Editing a nanobody against an SRPBCC family protein from Breznakia

A tryptophan sits in a helix at this site on the target, an SRPBCC family protein from Breznakia, with a tyrosine and a methionine right after it. Phenylalanines extend that greasy surface, and lysines lie nearby. The binder was a nanobody of 125 residues, numbered here sequentially along the chain rather than by an antibody scheme.

Target: MAKVSIKQSVSCDIKDVWDVLLAVDKYPTWRSDVEKVEVVSDQVFIEYAKGGIATTFTVCVKDACTRWEFDIDNKMIQGHWVGLLKDKRSHTELEFTEDITPKKWYMKPFVKSFLMKTQKQFMADLVAYIK

Starting nanobody: QVQLVESGGGSVQAGGSLRLSCVASGDTSSIFAMGWFRQAPGKEREGVAALFRGDGSTYYADSVKGRFTVSLDNAKNTVYLQMNSLKPEDTALYYCAAGVFFTDDLLRAELYDYWGQGTQVTVSA

The predicted pose of the binder on its target:
Amino acid sequence: MAKVSIKQSVSCDIKDVWDVLLAVDKYPTWRSDVEKVEVVSDQVFIEYAKGGIATTFTVCVKDACTRWEFDIDNKMIQGHWVGLLKDKRSHTELEFTEDITPKKWYMKPFVKSFLMKTQKQFMADLVAYIK
Amino acid sequence: QVQLVESGGGSVQAGGSLRLSCVASGDTSSIFAMGWFRQAPGKEREGVAALFRGDGSTYYADSVKGRFTVSLDNAKNTVYLQMNSLKPEDTALYYCAAGVFFTDDLLRAELYDYWGQGTQVTVSA
Repeated sequence: MAKVSIKQSVSCDIKDVWDVLLAVDKYPTWRSDVEKVEVVSDQVFIEYAKGGIATTFTVCVKDACTRWEFDIDNKMIQGHWVGLLKDKRSHTELEFTEDITPKKWYMKPFVKSFLMKTQKQFMADLVAYIK
Repeated sequence: QVQLVESGGGSVQAGGSLRLSCVASGDTSSIFAMGWFRQAPGKEREGVAALFRGDGSTYYADSVKGRFTVSLDNAKNTVYLQMNSLKPEDTALYYCAAGVFFTDDLLRAELYDYWGQGTQVTVSA
């Protein structure tokens, strides 16, 4: 298992950041690594990556403008993601934490680097979109 | 940061052989996949051969299967492309690439994070 946290301050209202995060069907319009999203239910959505891998996300916690959590599953990994938002009046503080466990033995030495890359890309895409 | 430096390109007659080398330097411990791509004038860049560093599994474009062999020397951080039975259609600029991604489609250029500057291969009729 590898675990990575990334923190970011954004000059954007917390409700606007929250709404962007929750609009999963819009992810292909601004996330560089997502080709398509299928909304299955209020608590389950599927991302199709460029490269064709489908990942299922199952929402566990949704506390408006404060906390969003989901489980992650695809043919290569399983994991969990926690998004924390805090209103600081002039800006919003974000703390995203993700852990993943590889399903294949040969992935073990590379899992942390993969996780750091994907979290950094997600945050960079988010910041570019909401500014 | 990862730097990739290709070498071994040149001119050869059809039926000949060349061996390309790509030395990786920097933070190479994160690199999961390494591969070779090529671009001929007026054509799109295409995947040629690639491998996983984890288990050494290899993948080839249909146009080069049985003629080209990709291999890795982890001790030297060097990936090789042995090109045999070369044809004029193999003439291209050959690029080494390295990536941090988890997919089984290793011949897609858009997945790779680091690129060399390329080495020219010219095959005469």

All the structures and binding outcomes below came from computation, and none was measured. Each candidate carried one edit to the parent, meaning the best design up to that point.

The first candidate was D55G in the binder's CDR2, where Asp55 lay against the target's Trp105 and Tyr106. With D55G installed, the nanobody was predicted to be a superior binder, and it became the parent. Gly55 only grazed those rings. Elsewhere, the binder's Ser30 reached target Ser113 and its Leu111 reached Ile53, while Phe102 left target Phe110 and Asp113 lost a salt bridge to Lys117. Removing a carboxylate from beside aromatic rings may have helped, as may glycine's backbone freedom.

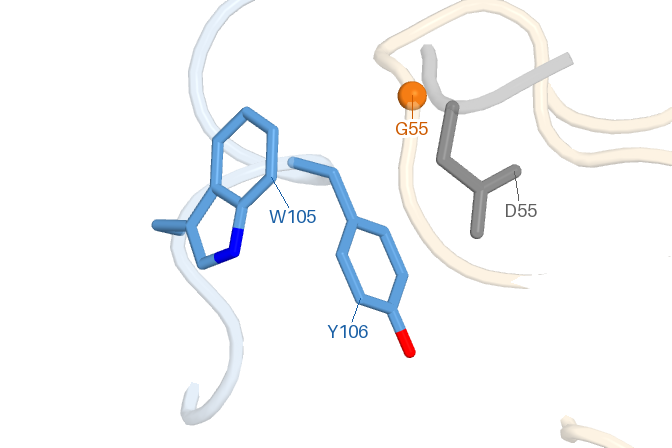
D55G beside the target's Trp105 and Tyr106, with the old side chain in gray, the new one in orange and target residues in blue. Dashes in these pictures mark polar contacts in a single prediction; some don't hold up in repeat predictions, and the text doesn't count them.

G55A added a methyl group to that glycine, which was just brushing target Trp105 and Tyr106. Predicted affinity fell, and the parent stayed. The candidate could not be placed on the target with confidence, so there were no contacts to interpret. Possibly the loop needed a shape that glycine adopts most easily.

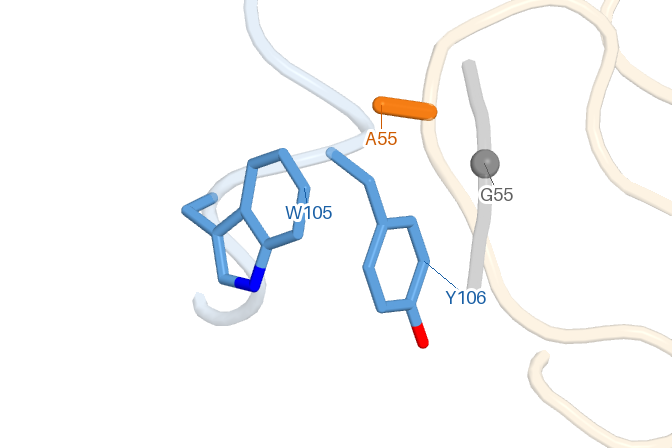
G55A with the target's Trp105 and Tyr106.

F102L changed a CDR3 residue whose ring touched the target's Met76, Ile77, Met107, Val111 and Phe114. As far as modelled binding went, the edit was beneficial, and it was carried forward. Leu102 kept Met76, Ile77 and Phe114 but gave up Met107 and Val111, and the binder's Phe52 now reached Met76. A smaller, branched side chain may have fitted this hydrophobic patch more comfortably, even while touching less of it.

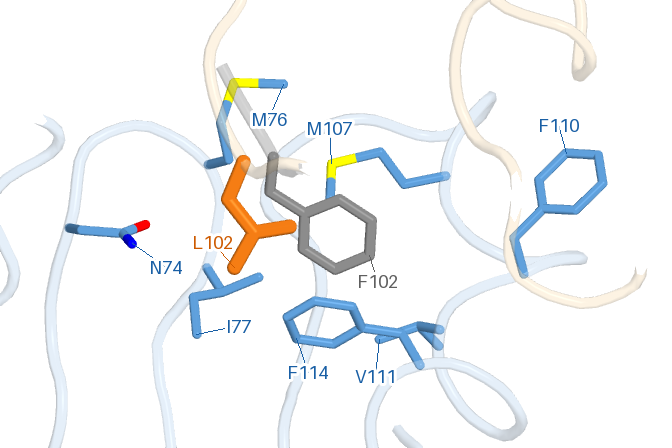
F102L among target residues including Met76, Ile77, Met107, Val111 and Phe114.

G54A went back to CDR2, where Gly54 skimmed the target's Trp105, Tyr106 and Phe110. This candidate's predicted affinity was far lower than the parent's. Ala54 did rest against Tyr106 and Phe110, and the binder's Phe32, Val100 and Leu102 gained contacts. In CDR1, however, Asp27 lost a salt bridge to target Lys117, and Ser30 lost its hydrogen bond to Lys117 and its contact with Ser113. Even a methyl seemed enough to change how the nanobody sat.

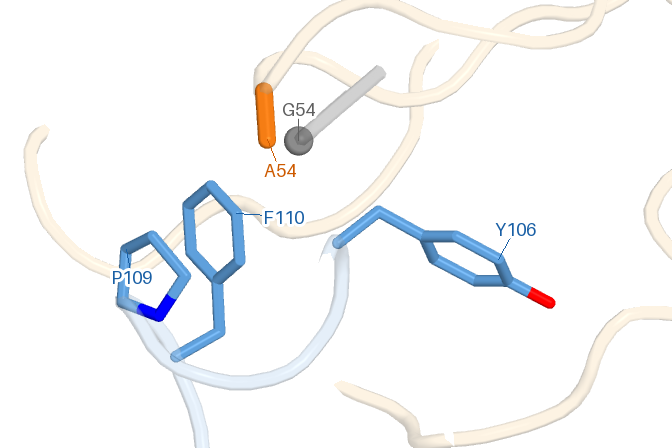
G54A next to the target's Tyr106, Pro109 and Phe110.

R53E reversed the charge of the binder's Arg53, a CDR2 residue lying against target Phe110. The candidate was predicted to bind far more loosely, and no reliable binding arrangement emerged. Arginine's flat, positive end can pair well with an aromatic ring, and a shorter, negative glutamate was probably a poor stand-in.

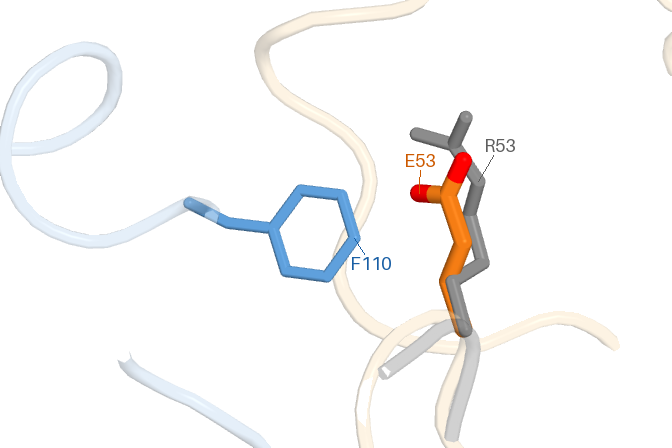
R53E near the target's Phe110, with the variant laid onto the parent's pose.

G54N put a small amide where the binder's Gly54 lightly met target Trp105, Tyr106 and Phe110. When it was introduced, the computed complex was weaker. Asn54 touched Phe110, and the binder's Val100 gained a backbone hydrogen bond to Lys117, but the same CDR1 contacts disappeared as with alanine. Asparagine tolerates some glycine-like backbone shapes, which might explain the smaller penalty.

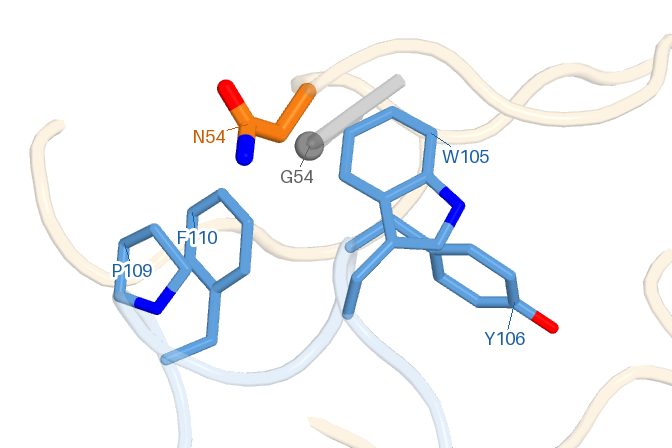
G54N with the target's Trp105, Tyr106, Pro109 and Phe110.

F52L shrank the binder's Phe52, which spanned from CDR2 to the target's Met76 and Tyr106. The result was predicted to be an inferior binder. Leu52 kept only Tyr106, and CDR1 again lost its links to Ser113 and Lys117, while Val100 and Leu102 picked up contacts. Leucine may have been too short to fill the space the ring had occupied.

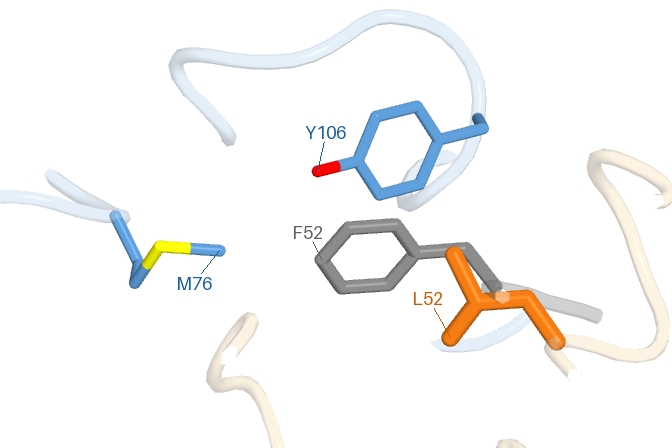
F52L beside the target's Met76 and Tyr106.

R53K kept the positive charge where the binder's Arg53 leaned on target Phe110. With this edit, predicted affinity fell steeply. Lys53 hardly reached the ring, and the surrounding contacts shifted much as they had with F52L. Taken with the glutamate result, this suggested that charge alone was not enough and that arginine's broad guanidinium group mattered.

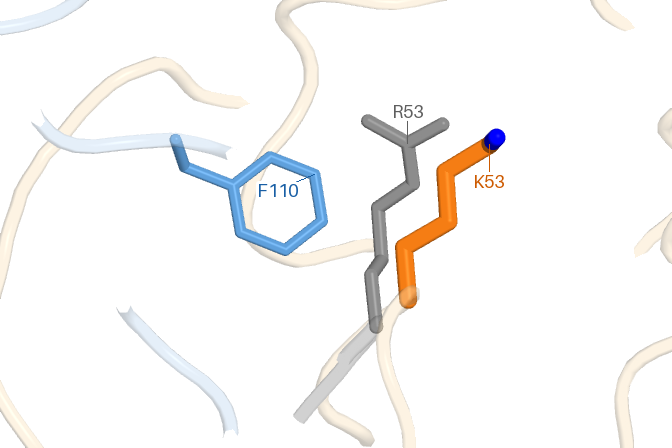
R53K next to the target's Phe110.

G54Y placed a large ring at the binder's Gly54, so far only in glancing contact with target Trp105, Tyr106 and Phe110. For modelled binding, it was detrimental. Tyr54 settled against Tyr106 and Phe110, but the whole nanobody shifted. Its Ser29 and Val100 found target Ser113, while Asp27 and Ser30 lost their partners. The new aromatic contacts apparently did not pay for the repositioning.

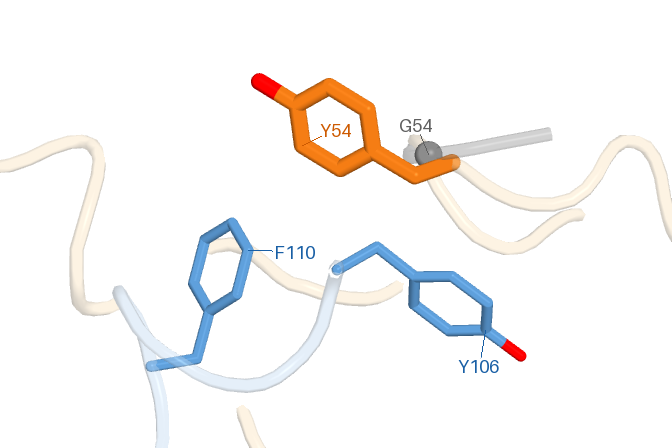
G54Y with the target's Tyr106 and Phe110, the old binder laid onto the new pose.

G55S gave a small polar side chain to the binder's Gly55, at the edge of target Trp105 and Tyr106. Its computed affinity was far lower than the parent's. Ser55 touched Tyr106, and the binder's Phe52 came away from Met76. Aspartate, alanine and serine had now all trailed glycine here, so the earlier gain probably came from having no side chain, more than from removing a charge.

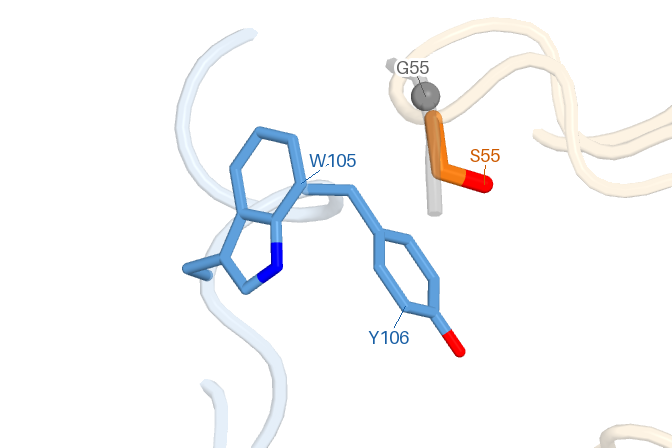
G55S beside the target's Trp105 and Tyr106.

F52H put a smaller, polar ring in place of the binder's Phe52, against target Met76 and Tyr106. This candidate was predicted to bind more loosely. His52 held Tyr106 alone, and although the binder's Asp104 reached Met76, Asp27 and Ser30 both let go of Lys117. Histidine likely offered too little greasy surface for this spot.

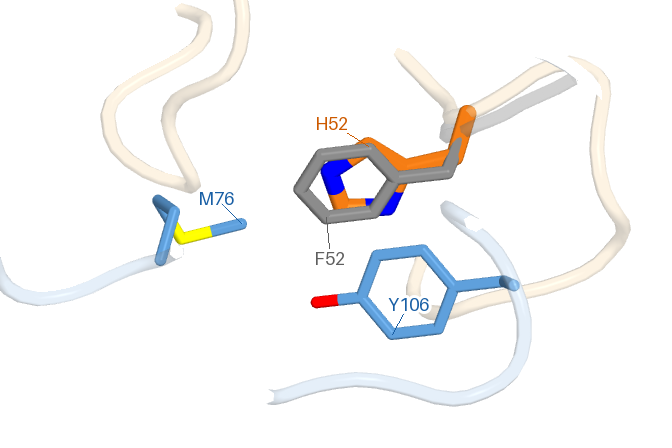
F52H with the target's Met76 and Tyr106.

F52M tried a flexible hydrophobic chain for the same Phe52 and its contacts with target Met76 and Tyr106. The modelled complex was about as tight as before, and the parent was kept. Met52 touched only Tyr106, with the same gains and losses elsewhere as leucine, so the contacts did not explain why it fared better. They did suggest that losing Met76 or the CDR1 links need not be costly in itself.

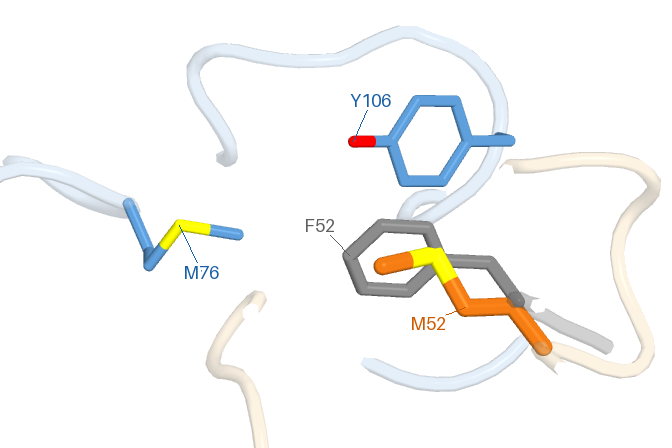
F52M next to the target's Met76 and Tyr106.

S30F changed the binder's Ser30 in CDR1, which touched target Ser113 and Lys117 and hydrogen-bonded to the lysine. With S30F installed, the nanobody was predicted to be a superior binder, and it became the parent. Phe30 kept both neighbours without the hydrogen bond. The binder's Asp27 lost its salt bridge, and Leu102 gained target Asn74. A ring covering lysine's long carbon chain may have been worth more than polar links that compete with water.

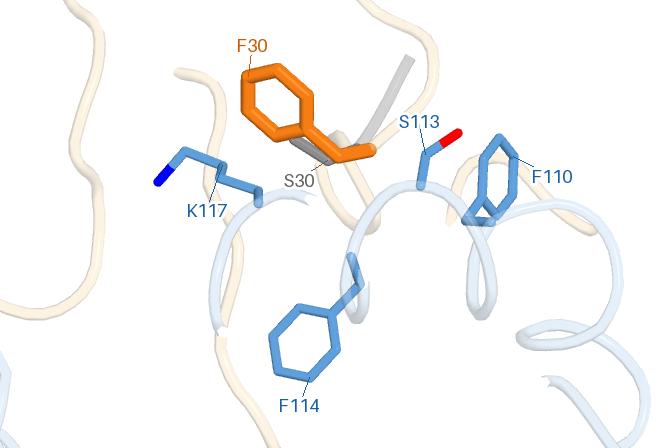
S30F with the target's Phe110, Ser113, Phe114 and Lys117.

F52Y added a hydroxyl to the binder's Phe52, still in contact with target Met76 and Tyr106. Predicted affinity fell. Tyr52 kept Tyr106 but not Met76, and the binder's Leu102 slipped away from Asn74. As with histidine, a polar group on the ring seemed a poor match for these surroundings.

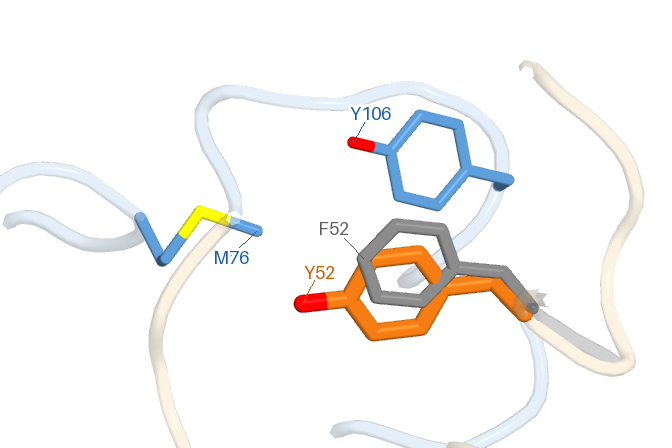
F52Y beside the target's Met76 and Tyr106.

F52W enlarged the Phe52 ring that bridged target Met76 and Tyr106. The edit was beneficial for predicted binding and was carried forward. Trp52 held both residues, the only replacement here to do so, and the binder's Phe30 also reached target Phe114. The long, mostly nonpolar indole probably filled the gap better.

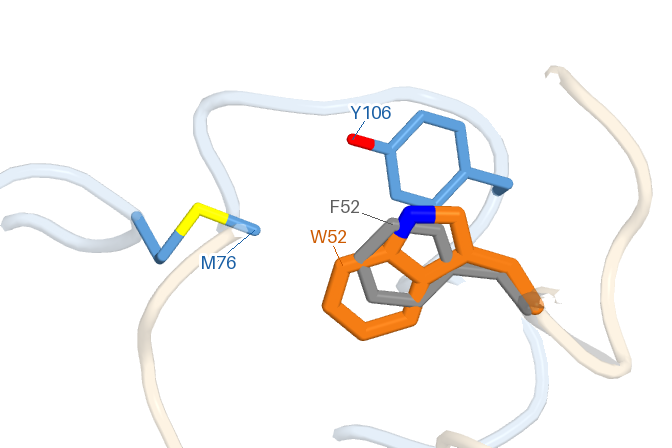
F52W with the target's Met76 and Tyr106.

T103S removed a methyl from the binder's Thr103 in CDR3, which rested on target Ile53. The candidate's computed affinity was about the same as the parent's, so threonine stayed. Ser103 still touched Ile53, suggesting that the methyl contributed little.

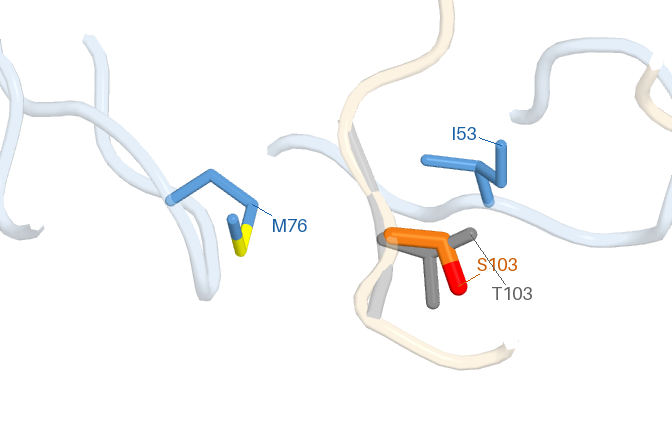
T103S near the target's Ile53 and Met76.

G54K put a long, positive side chain at the binder's Gly54, which only skirted target Trp105, Tyr106 and Phe110. The candidate was predicted to bind far more loosely and had no dependable placement on the target. Small, polar, aromatic and charged replacements had all lost to glycine, pointing to a limit on space or backbone shape.

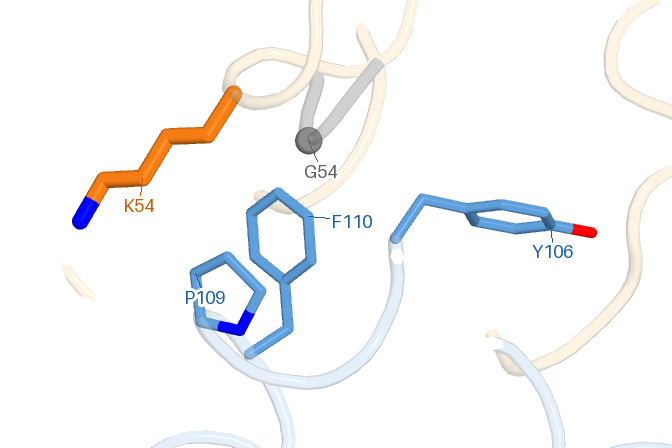
G54K beside the target's Tyr106, Pro109 and Phe110.

V100Y enlarged the binder's Val100 in CDR3, which touched target Phe114. When it was introduced, the modelled complex was tighter, and the edit was kept. Tyr100 held Phe114 and extended to Lys117. Much like Phe30, it probably profited from laying a ring along the lysine while meeting the neighbouring phenylalanine.

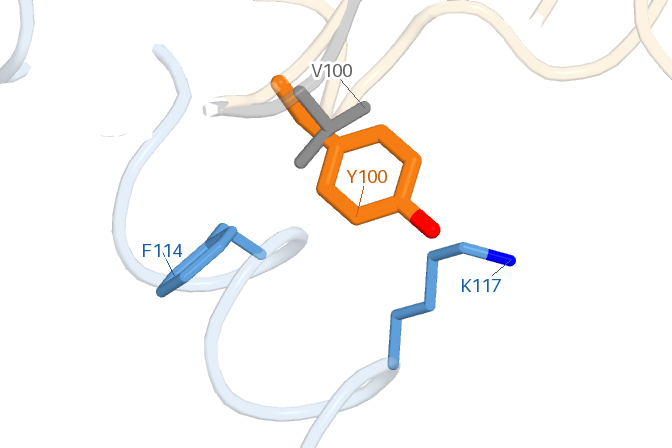
V100Y with the target's Phe114 and Lys117.

That candidate was the best overall, combining D55G, F102L, S30F, F52W and V100Y. It was predicted to bind far better than the starting nanobody, with a confidently modelled interface.

Final nanobody: QVQLVESGGGSVQAGGSLRLSCVASGDTSFIFAMGWFRQAPGKEREGVAALWRGGGSTYYADSVKGRFTVSLDNAKNTVYLQMNSLKPEDTALYYCAAGYFLTDDLLRAELYDYWGQGTQVTVSA

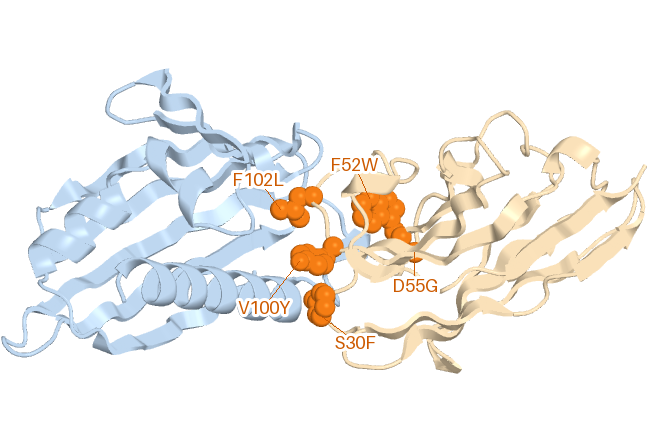
The whole final complex, with the target in pale blue, the binder in pale orange and side chains that differ from the start as orange spheres.

For this target, the predictions favored hydrophobic cover around Phe114, supplied by the binder's Phe30, Phe32, Tyr100 and Leu102. Aromatic rings at binder positions 30 and 100 also suited target Lys117, while position 102 preferred leucine to phenylalanine beside Met76 and Ile77. Position 52 did best with tryptophan spanning target Met76 and Tyr106, and position 53 with arginine against Phe110. Serine or threonine served at position 103. The final model also had salt bridges from binder Asp104 to target Lys75 and from binder Asp113 to target Lys50, though no edit tested those residues.

The predictions argued against every side chain tried at binder positions 54 and 55, where glycine did best beside the target's aromatic rings. They also disfavored lysine or glutamate at 53, and leucine, histidine or tyrosine at 52. Added contact alone was a poor guide, since several candidates touched the target more closely at the edited position and were still predicted to bind less well.